Biochemist: An arginine on one of the target's strands meets both chains of our antibody Fv. The target is a histone acetyltransferase Rv0428c-like SH3 domain-containing protein from Actinomycetes, possibly just one domain of it.

The target sequence is: MNPGLGARLNITITPSDVGKRVTTRRRVPEGFRDAVGRLEFWRDGVLGVRKRDGTLVEIPQETLAAAKVVPG

The starting design is: VH: EVQLVQSGAEVKKPGSSVKVSCKASGGTFSTSDISWVRQAPGQGLEWMGVIILLFDATNYAQKFQGRVTITADESTSTAYMELSSLRSEDTAVYYCARSERDVSGRTSWGQGTLVTVSS VL: NFMLTQPHSVSESPGKTVTISCTRSSGNIGNFSVQWYQQRPGSAPTTVIYEYKKRLSGVPDRFSGSIDSSSNSASLTISGLKTEDEADYYCQSIDLSNYQYVFGGGTKLTVL

Numbering runs sequentially along each chain. How does the antibody sit?

Structural biologist: That arginine, target R25, forms a salt bridge with heavy D33 and a hydrogen bond with light Y99. CDR-H2 covers the neighbouring strands and target L9, while the light chain meets the target loop around E30. All structures and effects here come from comparing computed predictions, with nothing measured.

Biochemist: What happens with heavy N59W?

Structural biologist: This CDR-H2 asparagine rests on target G6 and hydrogen-bonds to the backbone of target A7. The edit is predicted to diminish binding. The mutant cannot be placed reliably, so I can only infer that a bulky indole is a poor substitute for a small amide against that backbone.

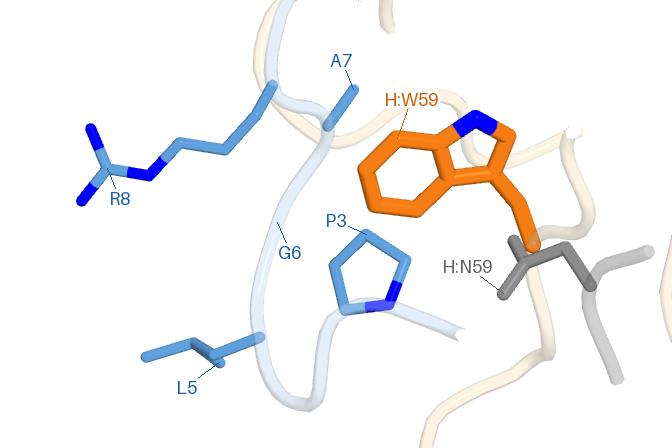
Heavy N59W is shown with the old side chain in gray, the new one in orange, and target P3, L5, G6, A7 and R8 in blue. The close-ups each come from a single predicted structure, whose polar contacts are dashed; the text counts only contacts that most of the models share.

Biochemist: And heavy D33H, in CDR-H1?

Structural biologist: That replaces the aspartate paired with target R25, and it is predicted to be very harmful. No dependable pose emerges, but histidine lacks the negative charge, so losing the salt bridge is the likely cause.

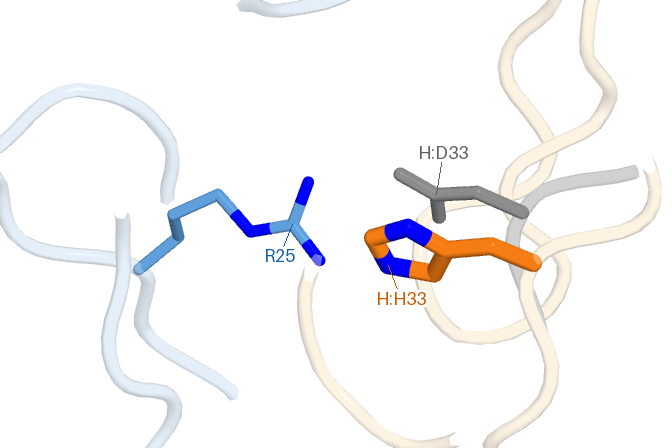
Heavy D33H is shown beside target R25.

Biochemist: What about light S33G?

Structural biologist: The serine, in CDR-L1, lies against target E30 and hydrogen-bonds to its backbone. Glycine is predicted to boost binding greatly, and this mutant becomes the working design. Light G33 bonds backbone to backbone with target E30, light Y52 gains contact with that glutamate, and light L96 reaches target R27. Removing the side chain probably lets the target loop settle more comfortably against the light chain.

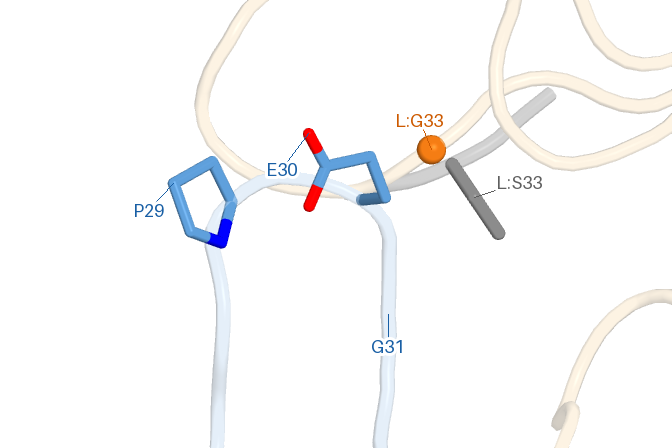
Light S33G appears with target P29, E30 and G31.

Biochemist: How does heavy D56E compare with that working design?

Structural biologist: This CDR-H2 aspartate only grazes target K68. Lengthening it is predicted to be harmless, with no real gain, so aspartate stays. Glutamate does form a salt bridge with the lysine, but pairing flexible side chains may barely repay the cost of ordering them and shedding water.

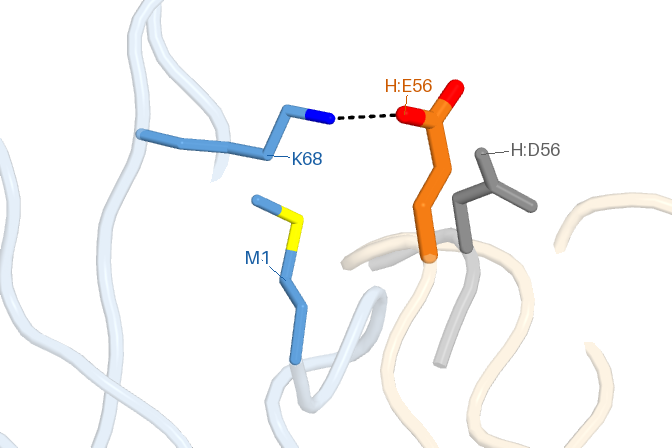
Heavy D56E is drawn with target M1 and K68.

Biochemist: What does light E51K do?

Structural biologist: Light E51, in CDR-L2, leans on target E30 and forms a salt bridge with target R33. Reversing its charge is predicted to diminish binding sharply. Lysine still touches target E30, but the bridge is gone, as is the packing of heavy S104 on target F32 and light Y52 on target E30. The arginine seems to need an acidic partner, especially with light K54 already nearby.

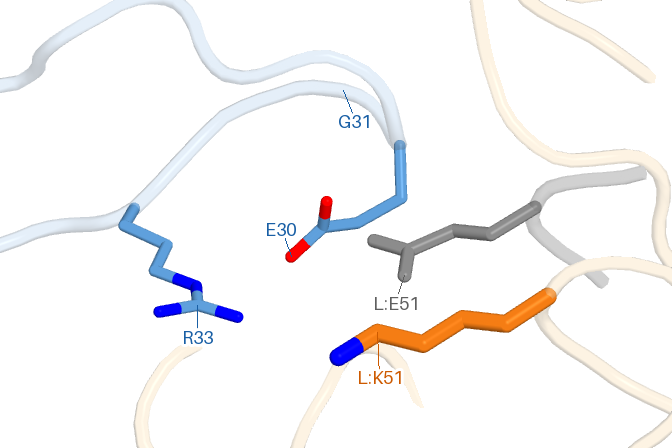
Light E51K is shown with target E30, G31 and R33.

Biochemist: And heavy F55Y?

Structural biologist: This CDR-H2 ring nestles among target L9, T23, T24, R25, A66, A67 and K68. Adding a hydroxyl is predicted to be very harmful. There is no trustworthy pose to inspect, though a snug pocket may offer that hydroxyl neither room nor a bonding partner.

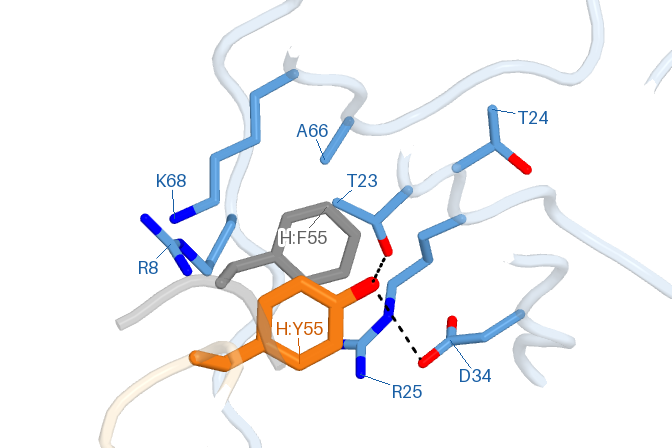
Heavy F55Y appears with target R8, T23, T24, R25, D34, A66 and K68.

Biochemist: How does light E51Y fare?

Structural biologist: Again we start from the glutamate that touches target E30 and pairs with target R33. Tyrosine is predicted to diminish binding greatly. It lies along target P29, E30 and G31 and hydrogen-bonds to the proline's backbone, but the salt bridge disappears, along with light G33's backbone bond. The new packing apparently cannot replace the charge pair.

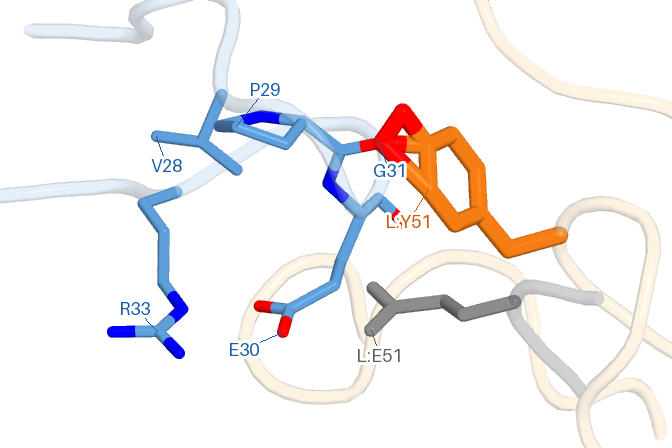
Light E51Y is drawn with target V28, P29, E30, G31 and R33.

Biochemist: What about heavy I52L, heavy D102F and light Y52L together?

Structural biologist: Heavy I52 in CDR-H2 contacts target L9, heavy D102 in CDR-H3 brushes target F32, R33 and D34, and light Y52 in CDR-L2 rests on target E30. The combination is predicted to be harmful. Heavy L52 keeps its contact, but neither heavy F102 nor light L52 holds the target steadily. CDR-H2 picks up target N10, while heavy F55 loses target L9. Lost packing may be responsible, but no single edit can be blamed.

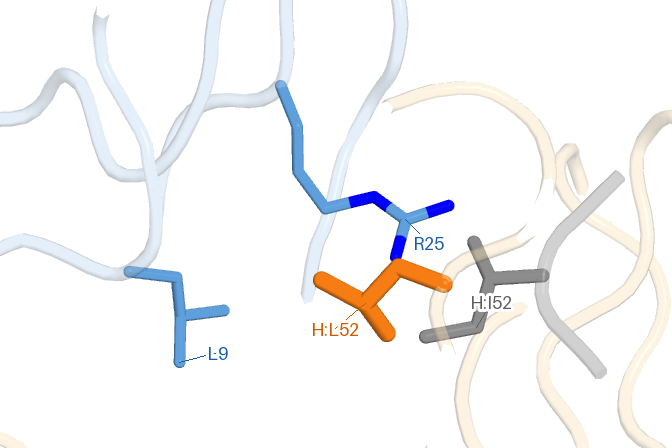
Heavy I52L is shown with target L9 and R25.

Biochemist: And light F32D?

Structural biologist: That CDR-L1 ring lies against target G31 and F32. The swap is predicted to be harmless but no improvement, so it is not kept. Aspartate only skims the loop, and light G33 loses its backbone bond. New hydrogen bonds, from heavy T58 to target A7 and from light Y52 to target P29, may compensate.

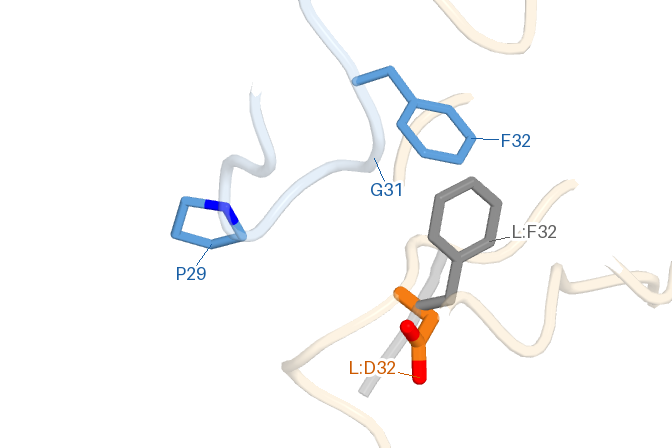
Light F32D appears with target P29, G31 and F32.

Biochemist: What of light G30A, in the same CDR?

Structural biologist: The glycine scarcely reaches target P29. Predicted binding is essentially unchanged, and glycine stays. Alanine is just as peripheral, which probably explains the tolerance, although light Y52 gains a bond to target P29 and light F32 loses contact with target F32.

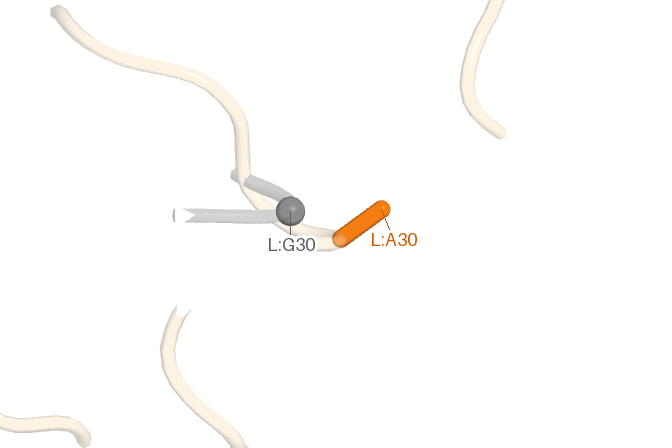
Light G30A is shown with no target residue close enough to draw.

Biochemist: What happens with light S97Y?

Structural biologist: This CDR-L3 serine has no consistent partner on the target. Tyrosine is predicted to be helpful and joins the working design. Its ring lies against target R27, and aromatic faces suit arginine's flat, charged end, so the extra reach plausibly explains the gain. Nearby, light F32 trades its packing for a backbone bond with target P29, which light Y52 also bonds, and light G33 releases target E30.

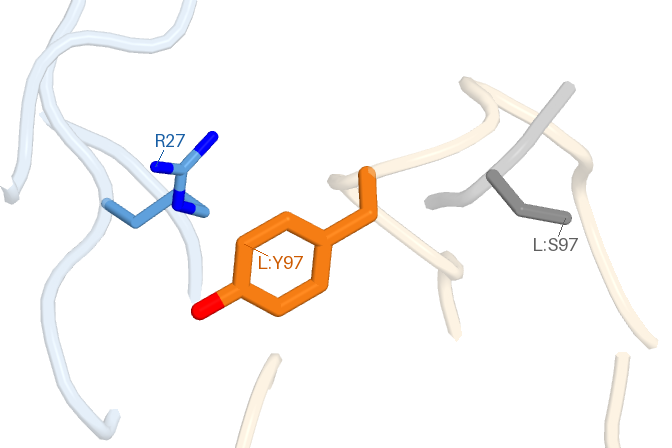
Light S97Y is drawn beside target R27.

Biochemist: How about combining light F32K, E51D and L96R?

Structural biologist: Light F32 has that backbone bond, light E51 meets target E30 and R33, and light L96 in CDR-L3 covers target R27, G31 and F32. This mutant is predicted to diminish binding severely. The pose shifts: light K32 touches target E30, light R96 bonds to the backbone of target V28 and P29, and light D51 loses steady contact. Heavy L54 and F55 also shed some packing. Aspartate may be too short to reach target R33, though the edits cannot be separated.

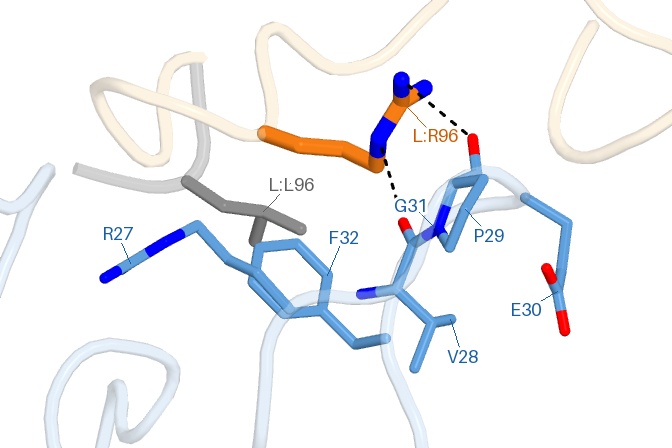
Light L96R appears with target R27 through F32.

Biochemist: And light G33A, N98R and Y99W?

Structural biologist: Light G33 now bonds to the backbone of target P29. In CDR-L3, light N98 has no stable contact, while light Y99 touches target L9 and hydrogen-bonds to target R25. Together the edits are predicted to be harmful. Tryptophan spreads over target L9, R25 and F32, the new arginine finds no partner, and alanine touches target E30. Light F32 and Y52 lose their bonds to target P29. A side chain at light 33 may crowd that loop, which would fit the serine result, but the other edits could contribute.

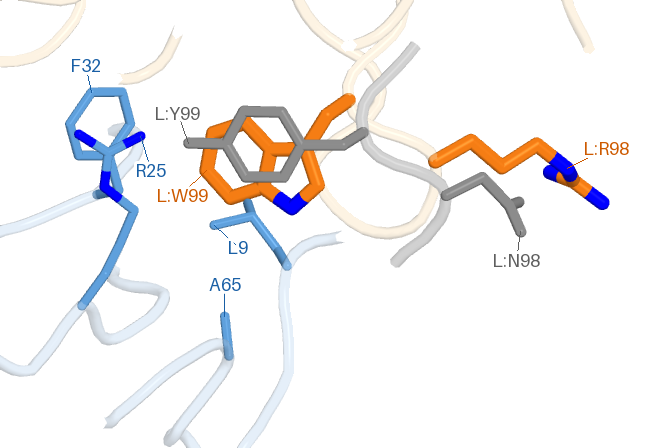
Light Y99W and N98R are shown with target L9, R25, F32 and A65.

Biochemist: What do heavy T58L, heavy R101S and light N98T do?

Structural biologist: Neither heavy T58 in CDR-H2 nor light N98 engages the target steadily, and heavy R101 in CDR-H3 just brushes target V36. The set is predicted to boost binding, so all three enter the working design. Heavy L58 forms a backbone-to-backbone hydrogen bond with target A7, while the other two make no lasting contact. Leucine might favor a suitable backbone shape, or removing the arginine might help; the credit cannot be assigned.

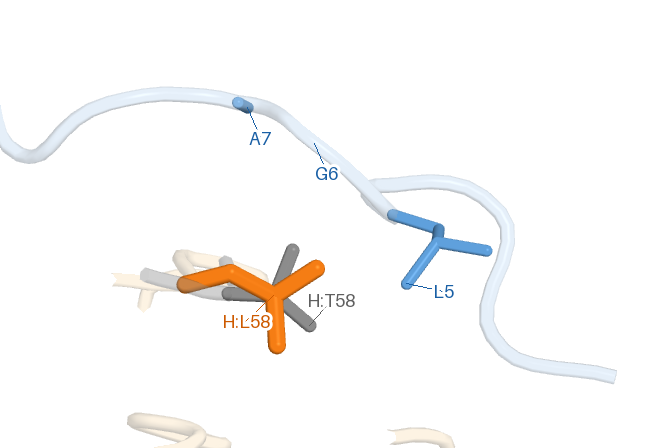
Heavy T58L is drawn with target L5, G6 and A7.

Biochemist: What about heavy D102K?

Structural biologist: The aspartate sits at the fringe of target F32, R33 and D34. Lysine is predicted to diminish binding. It hardly reaches target R33, heavy S104 and light L96 lose target G31, and light F32 exchanges its backbone bond for packing. Positive charge near the target's arginine may unsettle this region.

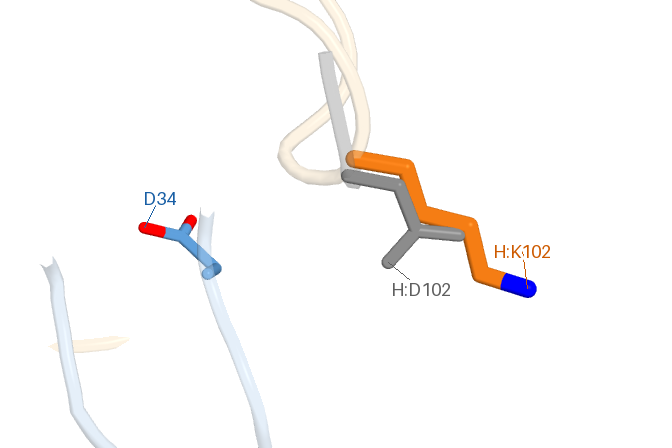
Heavy D102K appears with target D34.

Biochemist: And light N31Y, E51S and L96Q together?

Structural biologist: Light N31 in CDR-L1 grazes target P29, light E51 pairs with target R33, and light L96 covers target R27, G31 and F32. This mutant is predicted to be harmful. Tyrosine remains marginal, serine touches target E30 without a salt bridge, and glutamine only skims target R27. Light Y97 loses that arginine too, although light F32 gains packing. Losing both the charge pair and the leucine's nonpolar surface is a plausible cause, with their shares unknown.

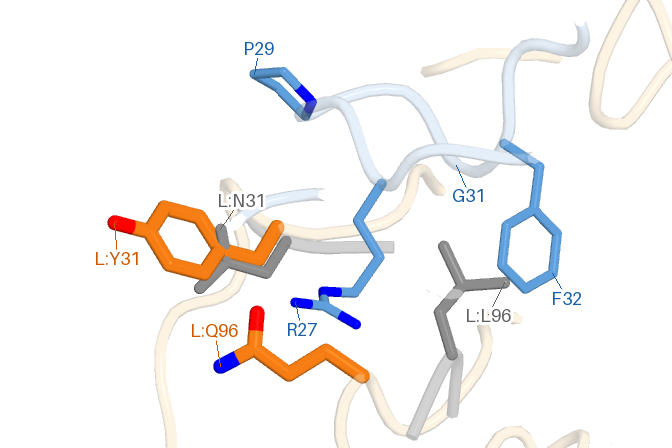
Light L96Q and N31Y are shown with target R27, P29, G31 and F32.

Biochemist: How does light Y99F fare?

Structural biologist: The tyrosine rests on target L9 and hydrogen-bonds to target R25. Removing its hydroxyl is predicted to be harmless, without benefit, so tyrosine stays. Phenylalanine fits against target L9, R25 and A65, suggesting that ring packing can stand in for the hydrogen bond.

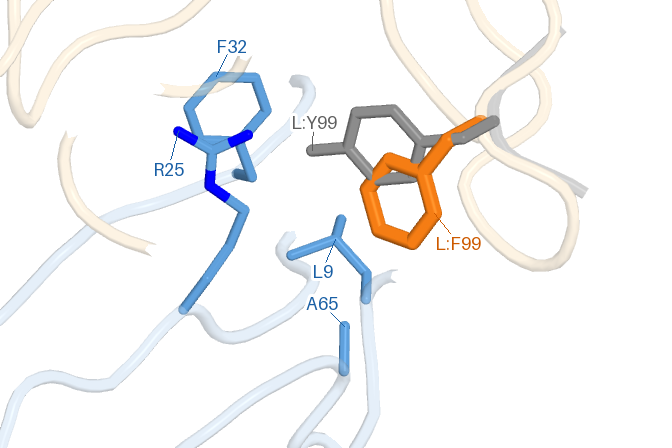
Light Y99F is drawn with target L9, R25, F32 and A65.

Biochemist: Which design comes out best overall?

Structural biologist: The one carrying heavy T58L and R101S with light S33G, S97Y and N98T. Together these are predicted to boost binding greatly over the start, and the interface is modelled with confidence.

Its sequence is: VH: EVQLVQSGAEVKKPGSSVKVSCKASGGTFSTSDISWVRQAPGQGLEWMGVIILLFDALNYAQKFQGRVTITADESTSTAYMELSSLRSEDTAVYYCARSESDVSGRTSWGQGTLVTVSS VL: NFMLTQPHSVSESPGKTVTISCTRSSGNIGNFGVQWYQQRPGSAPTTVIYEYKKRLSGVPDRFSGSIDSSSNSASLTISGLKTEDEADYYCQSIDLYTYQYVFGGGTKLTVL

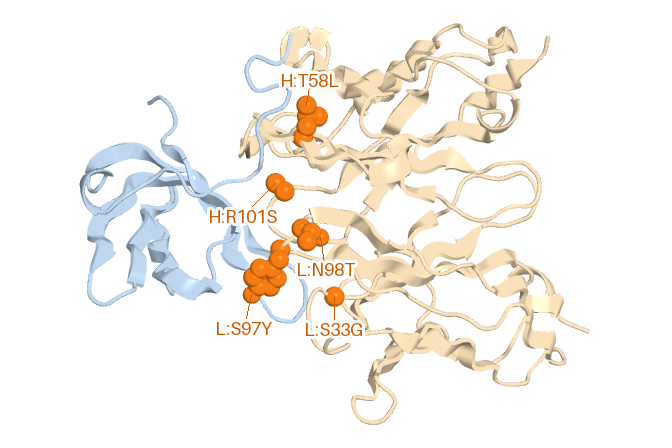
The whole final complex is shown with the target in pale blue, the binder in pale orange, and side chains that differ from the start as orange spheres.

Biochemist: So what does this target want from a binder?

Structural biologist: The predictions favor matching its arginines: aspartate at heavy 33 for target R25, glutamate at light 51 for target R33, and tyrosine at light 97 against target R27. They favor phenylalanine at heavy 55, with nonpolar neighbours covering target L9 and the strands, and either tyrosine or phenylalanine at light 99. Along the target loop from P29 to G31, they favor glycine at light 33 and probably leucine at light 96, though the leucine changes only in combinations. Heavy L58, heavy S101 and light T98 are supported only as a set.

Heavy 56, light 30 and light 32 tolerate the substitutions tried. The predictions argue against removing the acid at heavy 33 or light 51, adding a hydroxyl at heavy 55, or placing tryptophan at heavy 59 or lysine at heavy 102.